The target is an SRPBCC domain-containing protein from a Sphingobacteriales bacterium: MDAQAYTTAVFSKTIAINAPAKLVWAALTEPHLMKQWMSPDNPLEIITDWTIDRPIFMRGSHYDMPFENYGMVLQCQPNVLLSYTHLSSVSNLADVAESYSILSFALAEEEGETMLTFNIRNFPTDAIYRHLAFYWNVTLEVLKRVVEGAVQL

The starting design is a helical minibinder of 91 residues: MEEEEKLVELIERILELLEELKGMDEDEVAEALDEFLEEEQEEVADTEKALVLLREIWTVIFIKFDDAEDKEGGIEEMIRILRRILASKRR

In silico complex, binder last:
């Protein structure tokens, strides 16, 4: 029995991406670019029109283990702020409000470089916190590499 | 070192770790994974495919770890997957 949900923790990381904010934004919001850093070697379909208060849905697999991610778009300010809620079927939590975490990407461009501040809050359990913290720590590095690789063209 | 060789060596180190995890409880697994992943993330930081593999393995273990009756089954499934990947790279 878990003692309590770990809802007060915040994962936060700021990275520098050597690219203009508009290229970082495209990588965060265009499904074909999102696949390149989120799931380059496994299936991933992202279904959203990025409309505030409308869904963002993902489905794919981790090798032969299918998953679905559910969420709602909270903010979408081009080149500045993207935020949406997140619940993955891999958590085995009920699809209720308390099971969702909130993901946020804030961009600030300085002299052709983008400072990306990513955070996650409202973790439903300690296990989800540990999973998402490592997952996104690695994922942010992959995102940086994918975006910076595109600039060299 | 070529990217392919780094990936093969990473897979081999992950296989060794997975065998060690079989006898561990949740807290021991978490500690062992944290230490391994911190070291490996730095070691393979210049190899995008290795970073992606680390992330996927963490996710699969998370999926299987949540079911205590199936933890060792999940570890064995990941070992099987990684051995298949490794075999394809050798021939």
């Amino acid at each position: 029995m878990d003692a309590q949900a770990y809802t007060t923790a915040v994962f936060s990381k700021t990275i520098a991406i050597n690219a203009p904010a508009k290229l970082v934004w495209a990588a965060l919001t265009e499904p074909h670019l999102m696949k390149q850093w989120m799931s380059p070697d496994n299936p991933l379909e992202i279904i959203t029109d990025w409309t505030i208060d409308r869904p963002i849905f993902m489905r794919g697999s981790h090798y032969d283990m299918p998953f679905e991610n559910y969420g709602m778009v909270l903010q979408c300010q081009p080149n500045v702020l993207l935020s949406y809620t997140h619940l993955s079927s891999v958590s085995n939590l009920a699809d209720v409000a308390e099971s969702y975490s909130i993901l946020s990407f804030a961009l600030a461009e300085e002299e052709g470089e983008t400072m990306l501040t990513f955070n996650i809050r409202n973790f439903p359990t300690d296990a989800i916190y540990r999973h998402l913290a490592f997952y996104w720590n690695v994922t942010l590095e992959v995102l940086k590499r994918v975006v910076e690789g595109a600039v060299q063209l | 070192m070529e990217e392919e060789e780094k990936l093969v060596e990473l897979i081999e180190r992950i296989l060794e770790l997975l065998e060690e995890l079989k006898g561990m409880d949740e807290d021991e697994v978490a500690e062992a994974l944290d230490e391994f992943l911190e070291e490996e993330q730095e070691e393979v930081a210049d190899t995008e495919k290795a970073l992606v593999l680390l992330r996927e393995i963490w996710t699969v273990i998370f999926i299987k770890f949540d079911d205590a009756e199936d933890k060792e089954g999940g570890i064995e499934e990941m070992i099987r997957i990684l051995r298949r990947i490794l075999a394809s790279k050798r021939r």

The site combines a target helix running from A127 to R145 with neighbouring segments around M38, Y63 and V90. The binder lays its third helix across this surface, with support from helices 2 and 4. The structures and effects on binding described here are a prediction model's plausible estimates, not measurements. Each trial is compared with the baseline, the best design so far, and every mutation is in the binder.

## Trial 1: L37I + L54R + E56W + E77F

L37 rests on the target's F134, which L54 only grazes. E56 hydrogen-bonds to target H62 and lies against Y63, while E77 has no steady partner. The four mutations together leave the ranking about level, and the baseline stands. R54 now meets F134 and F77 reaches target D64 and M65, but I37 loses F134 and W56 keeps only Y63. Gains and losses may cancel.

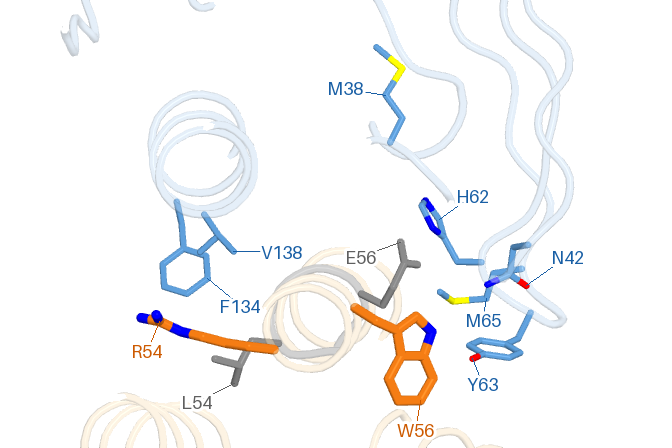
E56W and L54R, with old side chains in gray, new ones in orange, and target residues including H62, Y63 and F134 in blue. In every panel, a dashed line is a polar contact in that particular model; only those that persist from model to model count as bonds in the text.

## Trial 2: A30T

A30, in helix 2, has no steady contact with the target. Threonine is predicted to boost binding and joins the baseline. It only brushes target R130, while the binder's W58 gains contact with Y135, so the benefit may be indirect.

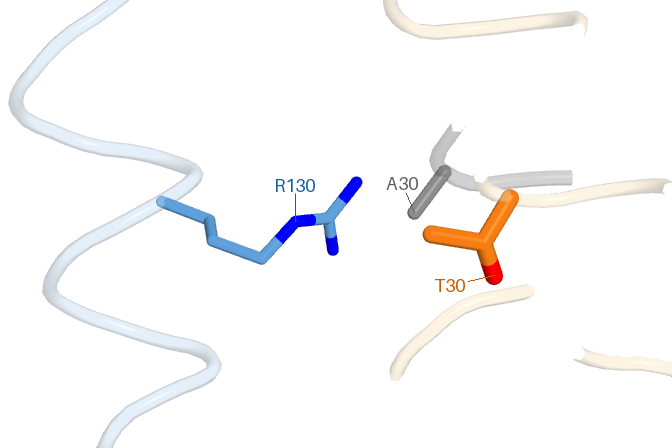
A30T beside target R130.

## Trial 3: E56D

E56, in helix 3, bonds to target H62 and leans on Y63. Shortening it is predicted to be harmless, but is not adopted. D56 merely skims target N42, H62 and Y63, which suggests that the hydrogen bond is dispensable.

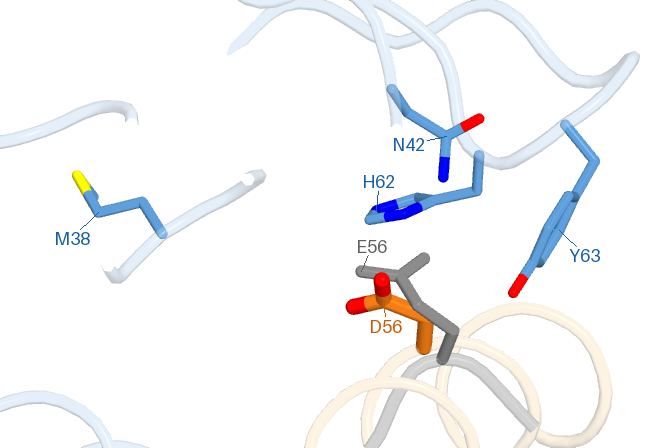
E56D with target N42, H62 and Y63.

## Trial 4: D34S + Q41N + E48D + D67N

D34 forms a salt bridge with target R130, Q41 bonds to N137 and touches V138, E48 lies against R145, and D67 bonds to N92. The variant ranks worse and is dropped. D48 retains R145 and N67 switches to the backbone of target V90, but S34 and N41 lose their partners. A looser helix 2 is one possible cause, although no mutation is isolated.

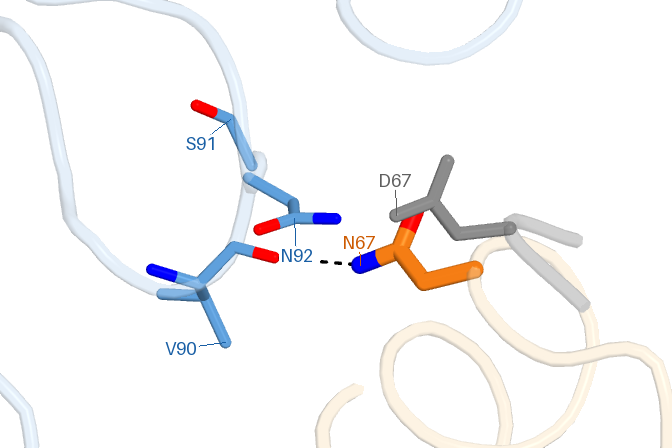
D67N near target V90, S91 and N92.

## Trial 5: E48H + R55Q + E56L + I63T

All four positions lie in helix 3. R55 hydrogen-bonds to target T139 and the backbone of W37 and M38, and presses against M38 and Y135. E48 meets target R145, E56 meets H62 and Y63, and I63 meets M65 and V90. The combination is strongly disfavored by the calculation and discarded. The binder can no longer be placed reliably, so its new contacts are unknown. Loss of the arginine's network is a reasonable suspect.

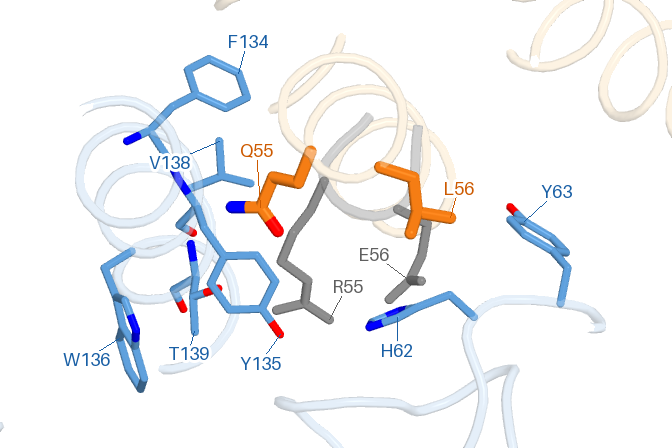
R55Q and E56L, laid onto the baseline pose, with target H62, Y63, Y135 and T139.

## Trial 6: E56Q

An amide replaces the acid that contacts target H62 and Y63. This is predicted to diminish binding, so E56 stays. Q56 keeps both partners, including the hydrogen bond, while binder W58 loses Y135. The contacts do not explain the result, since that loss also accompanies the harmless E56D. Charge may contribute, though uncharged tryptophan is tolerated within trial 1's combination.

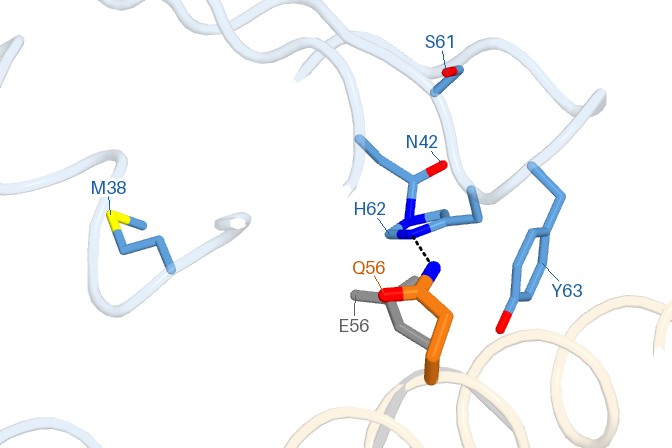
E56Q facing target H62 and Y63.

## Trial 7: R55G

Glycine removes the side chain that links target W37, M38, Y135 and T139. The modelled interface deteriorates sharply, and the arginine is retained. G55 makes only glancing contacts, and nearby W58 loses its hold on target H131. Arginine's reach and multiple hydrogen-bond donors probably anchor this part of the binder, and glycine may also weaken the helix.

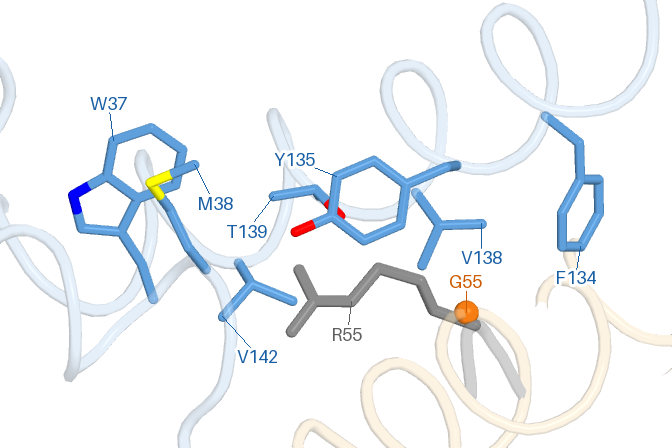
R55G amid target W37, M38, Y135 and T139.

## Trial 8: F62Y

F62, in helix 3, nestles among target V90, S91, A127, I128 and H131. Adding a hydroxyl is predicted to be harmful, and the baseline is unchanged. Y62 keeps only A127 and H131, and binder I63 slips off M65. This largely nonpolar pocket seems to have little room for a polar tip on the ring.

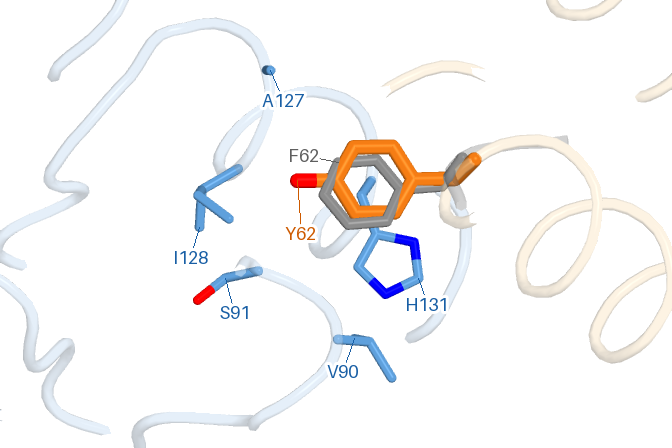
F62Y among target V90, S91, A127, I128 and H131.

## Trial 9: E48D

E48, early in helix 3, lies along target R145. Aspartate on its own ranks worse and is set aside. It keeps the contact and even adds a salt bridge to R145, so the contacts offer no clear explanation. An exposed ion pair may be worth less here than a longer stretch of hydrocarbon.

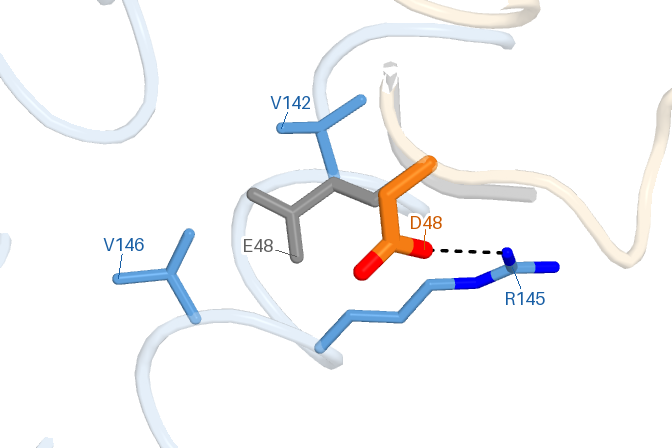
E48D with target V142, R145 and V146.

## Trial 10: I85M

I85, in helix 4, touches target Y63. The calculation is indifferent to methionine, and isoleucine remains. M85 meets the same ring, so either hydrophobic side chain appears to serve.

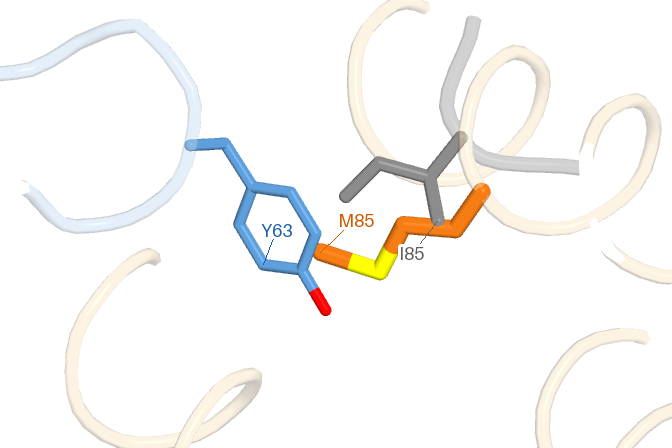
I85M beside target Y63.

## Trial 11: W58H

W58, in the middle of helix 3, hydrogen-bonds to the side chain and backbone of target H131 and sits against H131, F134 and Y135. Histidine is favored by the calculation and enters the baseline. H58 makes the same contacts, which leaves the gain unexplained. Perhaps the smaller ring provides them with less crowding.

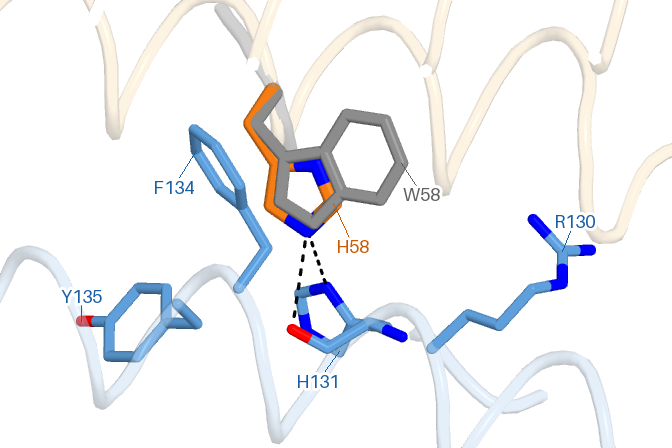
W58H with target H131, F134 and Y135.

## Trial 12: D66Q

D66, late in helix 3, has only a faint contact with target R130. Glutamine is predicted to diminish binding and is not kept. Q66 instead brushes target V90, S91, N92 and A127, while binder H58 loses Y135 and its bond to the H131 backbone. A negative charge near R130 may help even without close contact.

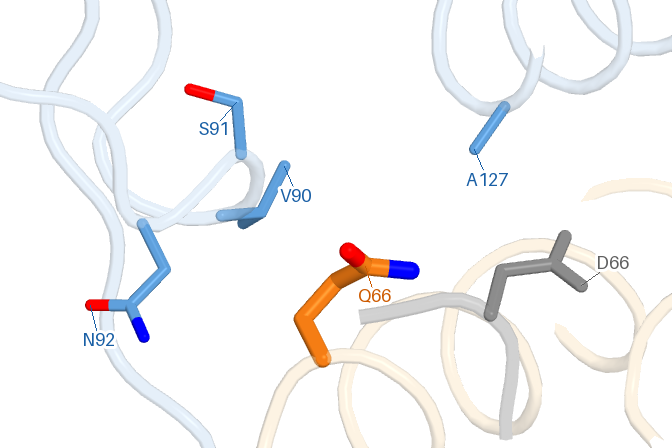
D66Q near target V90, S91, N92 and A127, with the old binder laid onto the new pose.

## Trial 13: L51N + F62S + I63D + K64I

L51 covers target V138 and E141, F62 fills the pocket between V90 and H131, I63 touches M65 and V90, and K64 touches M65. This variant ranks far worse and is abandoned. N51 and S62 scarcely reach the target, D63 keeps only V90, and I64 stays on M65. Making three hydrophobic side chains polar probably strips away much of helix 3's packing, though their shares cannot be separated.

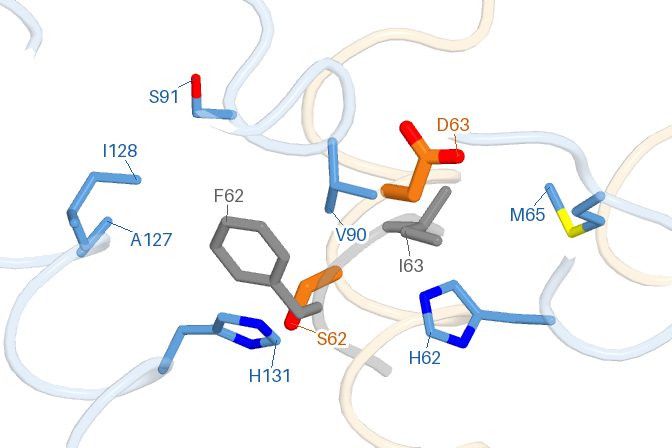
F62S and I63D with target M65, V90, I128 and H131.

## Trial 14: I85M with H58 present

I85 still rests on target Y63 in a baseline that now carries H58. Methionine again makes no appreciable difference to the ranking and is not adopted. M85 keeps Y63, and salt bridges appear from binder D66 to R130 and from R84 to target D64, while binder K64 loses M65. Added ion pairs evidently need not improve a design.

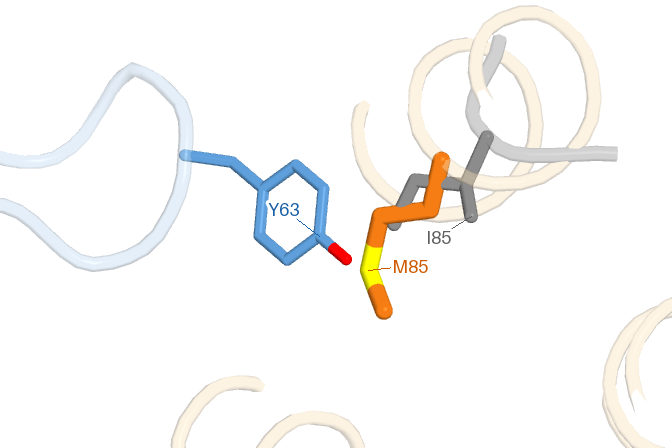
I85M against target Y63.

## Trial 15: D34F

D34, in helix 2, pairs its charge with target R130. With phenylalanine the modelled interface deteriorates, so aspartate stays. F34 lies against R130, and binder E31 and E38 take over the ion pairing, but L37 loses F134 and H58 loses Y135 and a backbone bond. The original bridge may hold helix 2 in a better position.

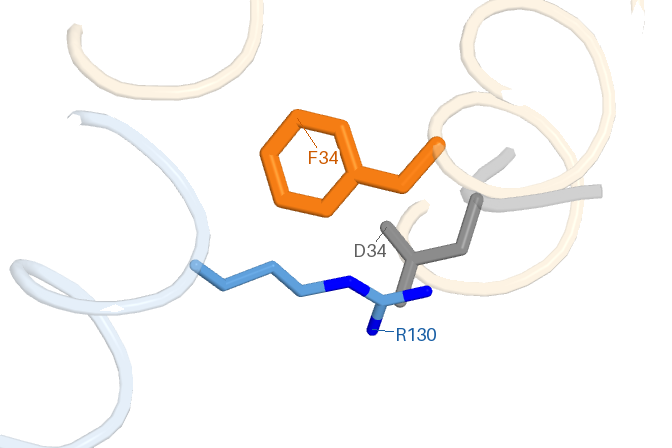
D34F beside target R130.

## Trial 16: L37F + Q41M + A45L + E48L

These positions follow the target helix: L37 touches F134, Q41 meets N137 and V138, loop residue A45 makes a backbone hydrogen bond to R145, and E48 lies against R145. The set is predicted to be helpful and becomes the baseline. F37 stays on F134, and M41 contacts N137 and V138 without the former hydrogen bond. L45 keeps the backbone bond and adds target E141, while L48 adds V142. Broader hydrophobic cover is the likely reason, but no single mutation can be credited.

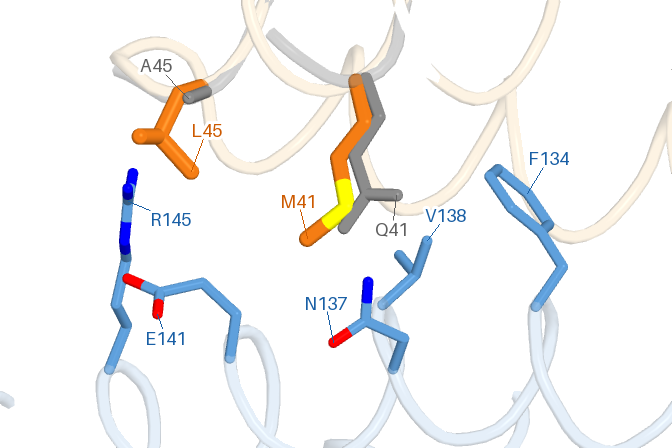
Q41M and A45L along target N137, V138, E141 and R145.

## Trial 17: F37Y + M41L + L45M + E56R

F37 contacts target F134, M41 covers N137 and V138, L45 meets E141 and R145, and E56 engages H62 and Y63. The mutations are predicted to diminish binding greatly, and none is kept. Y37 adds V138, and R56 gains a hydrogen bond to target S39 and a salt bridge to target D41. However, binder L41 and M45 lose steady contact, and D34 parts from R130. The new polar bonds may come at the cost of the fit along the target helix.

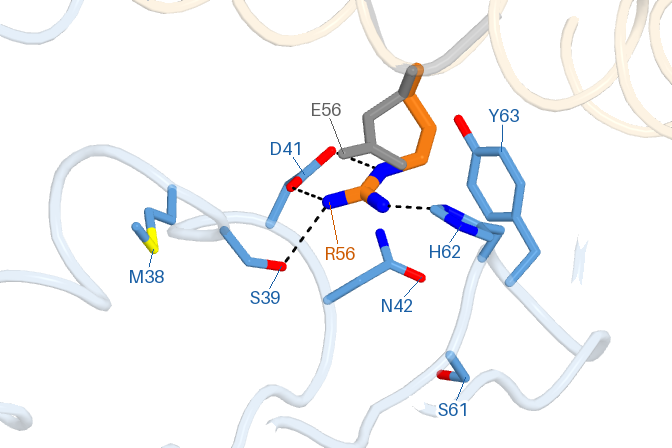
E56R with target S39, D41, N42, H62 and Y63.

## Trial 18: D34H + R55F + E56D + I85K

D34 pairs with target R130, R55 bonds to W37, M38 and T139, E56 bonds to H62, and both E56 and I85 touch Y63. The calculation strongly disfavors the variant, and the baseline holds. No dependable bound arrangement emerges. Given the earlier single mutations at 55 and 56, R55F is a likelier cause than E56D, since a phenyl ring cannot replace arginine's hydrogen bonds. D34H and I85K may also contribute.

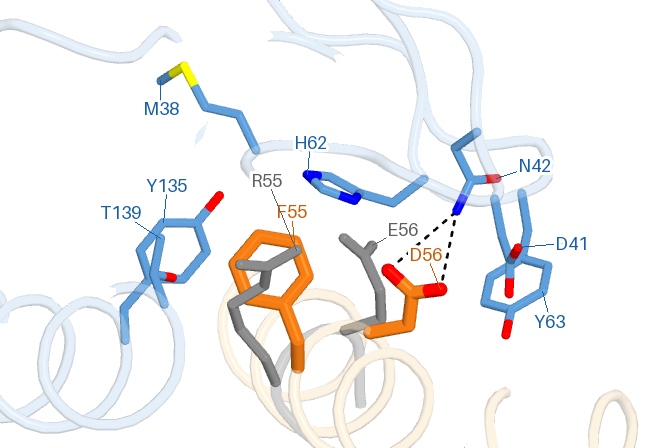
R55F and E56D, laid onto the baseline pose, with target M38, H62, Y63, Y135 and T139.

## The resulting design

The best design is that of trial 16, which carries A30T + L37F + Q41M + A45L + E48L + W58H. It ranks far better than the start, and its interface is predicted with confidence.

Its sequence is: MEEEEKLVELIERILELLEELKGMDEDEVTEALDEFFEEEMEEVLDTLKALVLLREIHTVIFIKFDDAEDKEGGIEEMIRILRRILASKRR

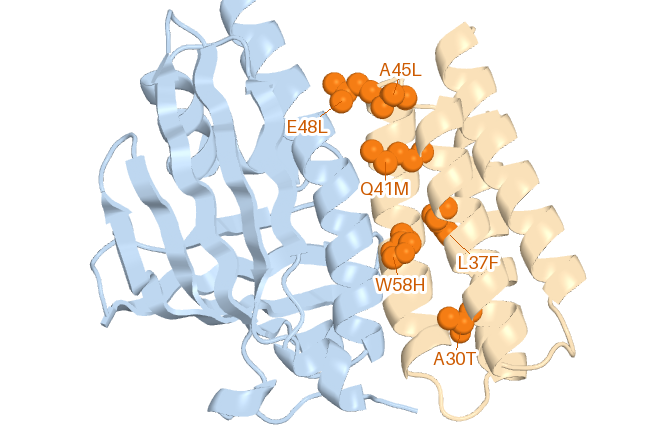
The final complex, with the target in pale blue, the binder in pale orange and side chains that differ from the start as orange spheres.

## What the target wants

The predictions favor a binder whose third helix carries two anchors: arginine at 55, bonding to target T139 and the backbone of W37 and M38, and phenylalanine at 62, in the pocket by V90 and I128. Between them, histidine at 58 is preferred to tryptophan against target H131. Binder L51 and I63 add nonpolar packing, and F37, M41, L45 and L48 are favored as a group along the target helix from F134 to R145. Near target R130, the preference is for aspartates at 34 and 66 and threonine at 30.

Position 85 accepts isoleucine or methionine, and position 56 accepts either acid but fares worse with glutamine. The predictions argue against removing R55, adding a hydroxyl to F62, making the hydrophobic face of helix 3 polar, or placing aspartate at 48. A new salt bridge is not by itself a sign of better predicted binding.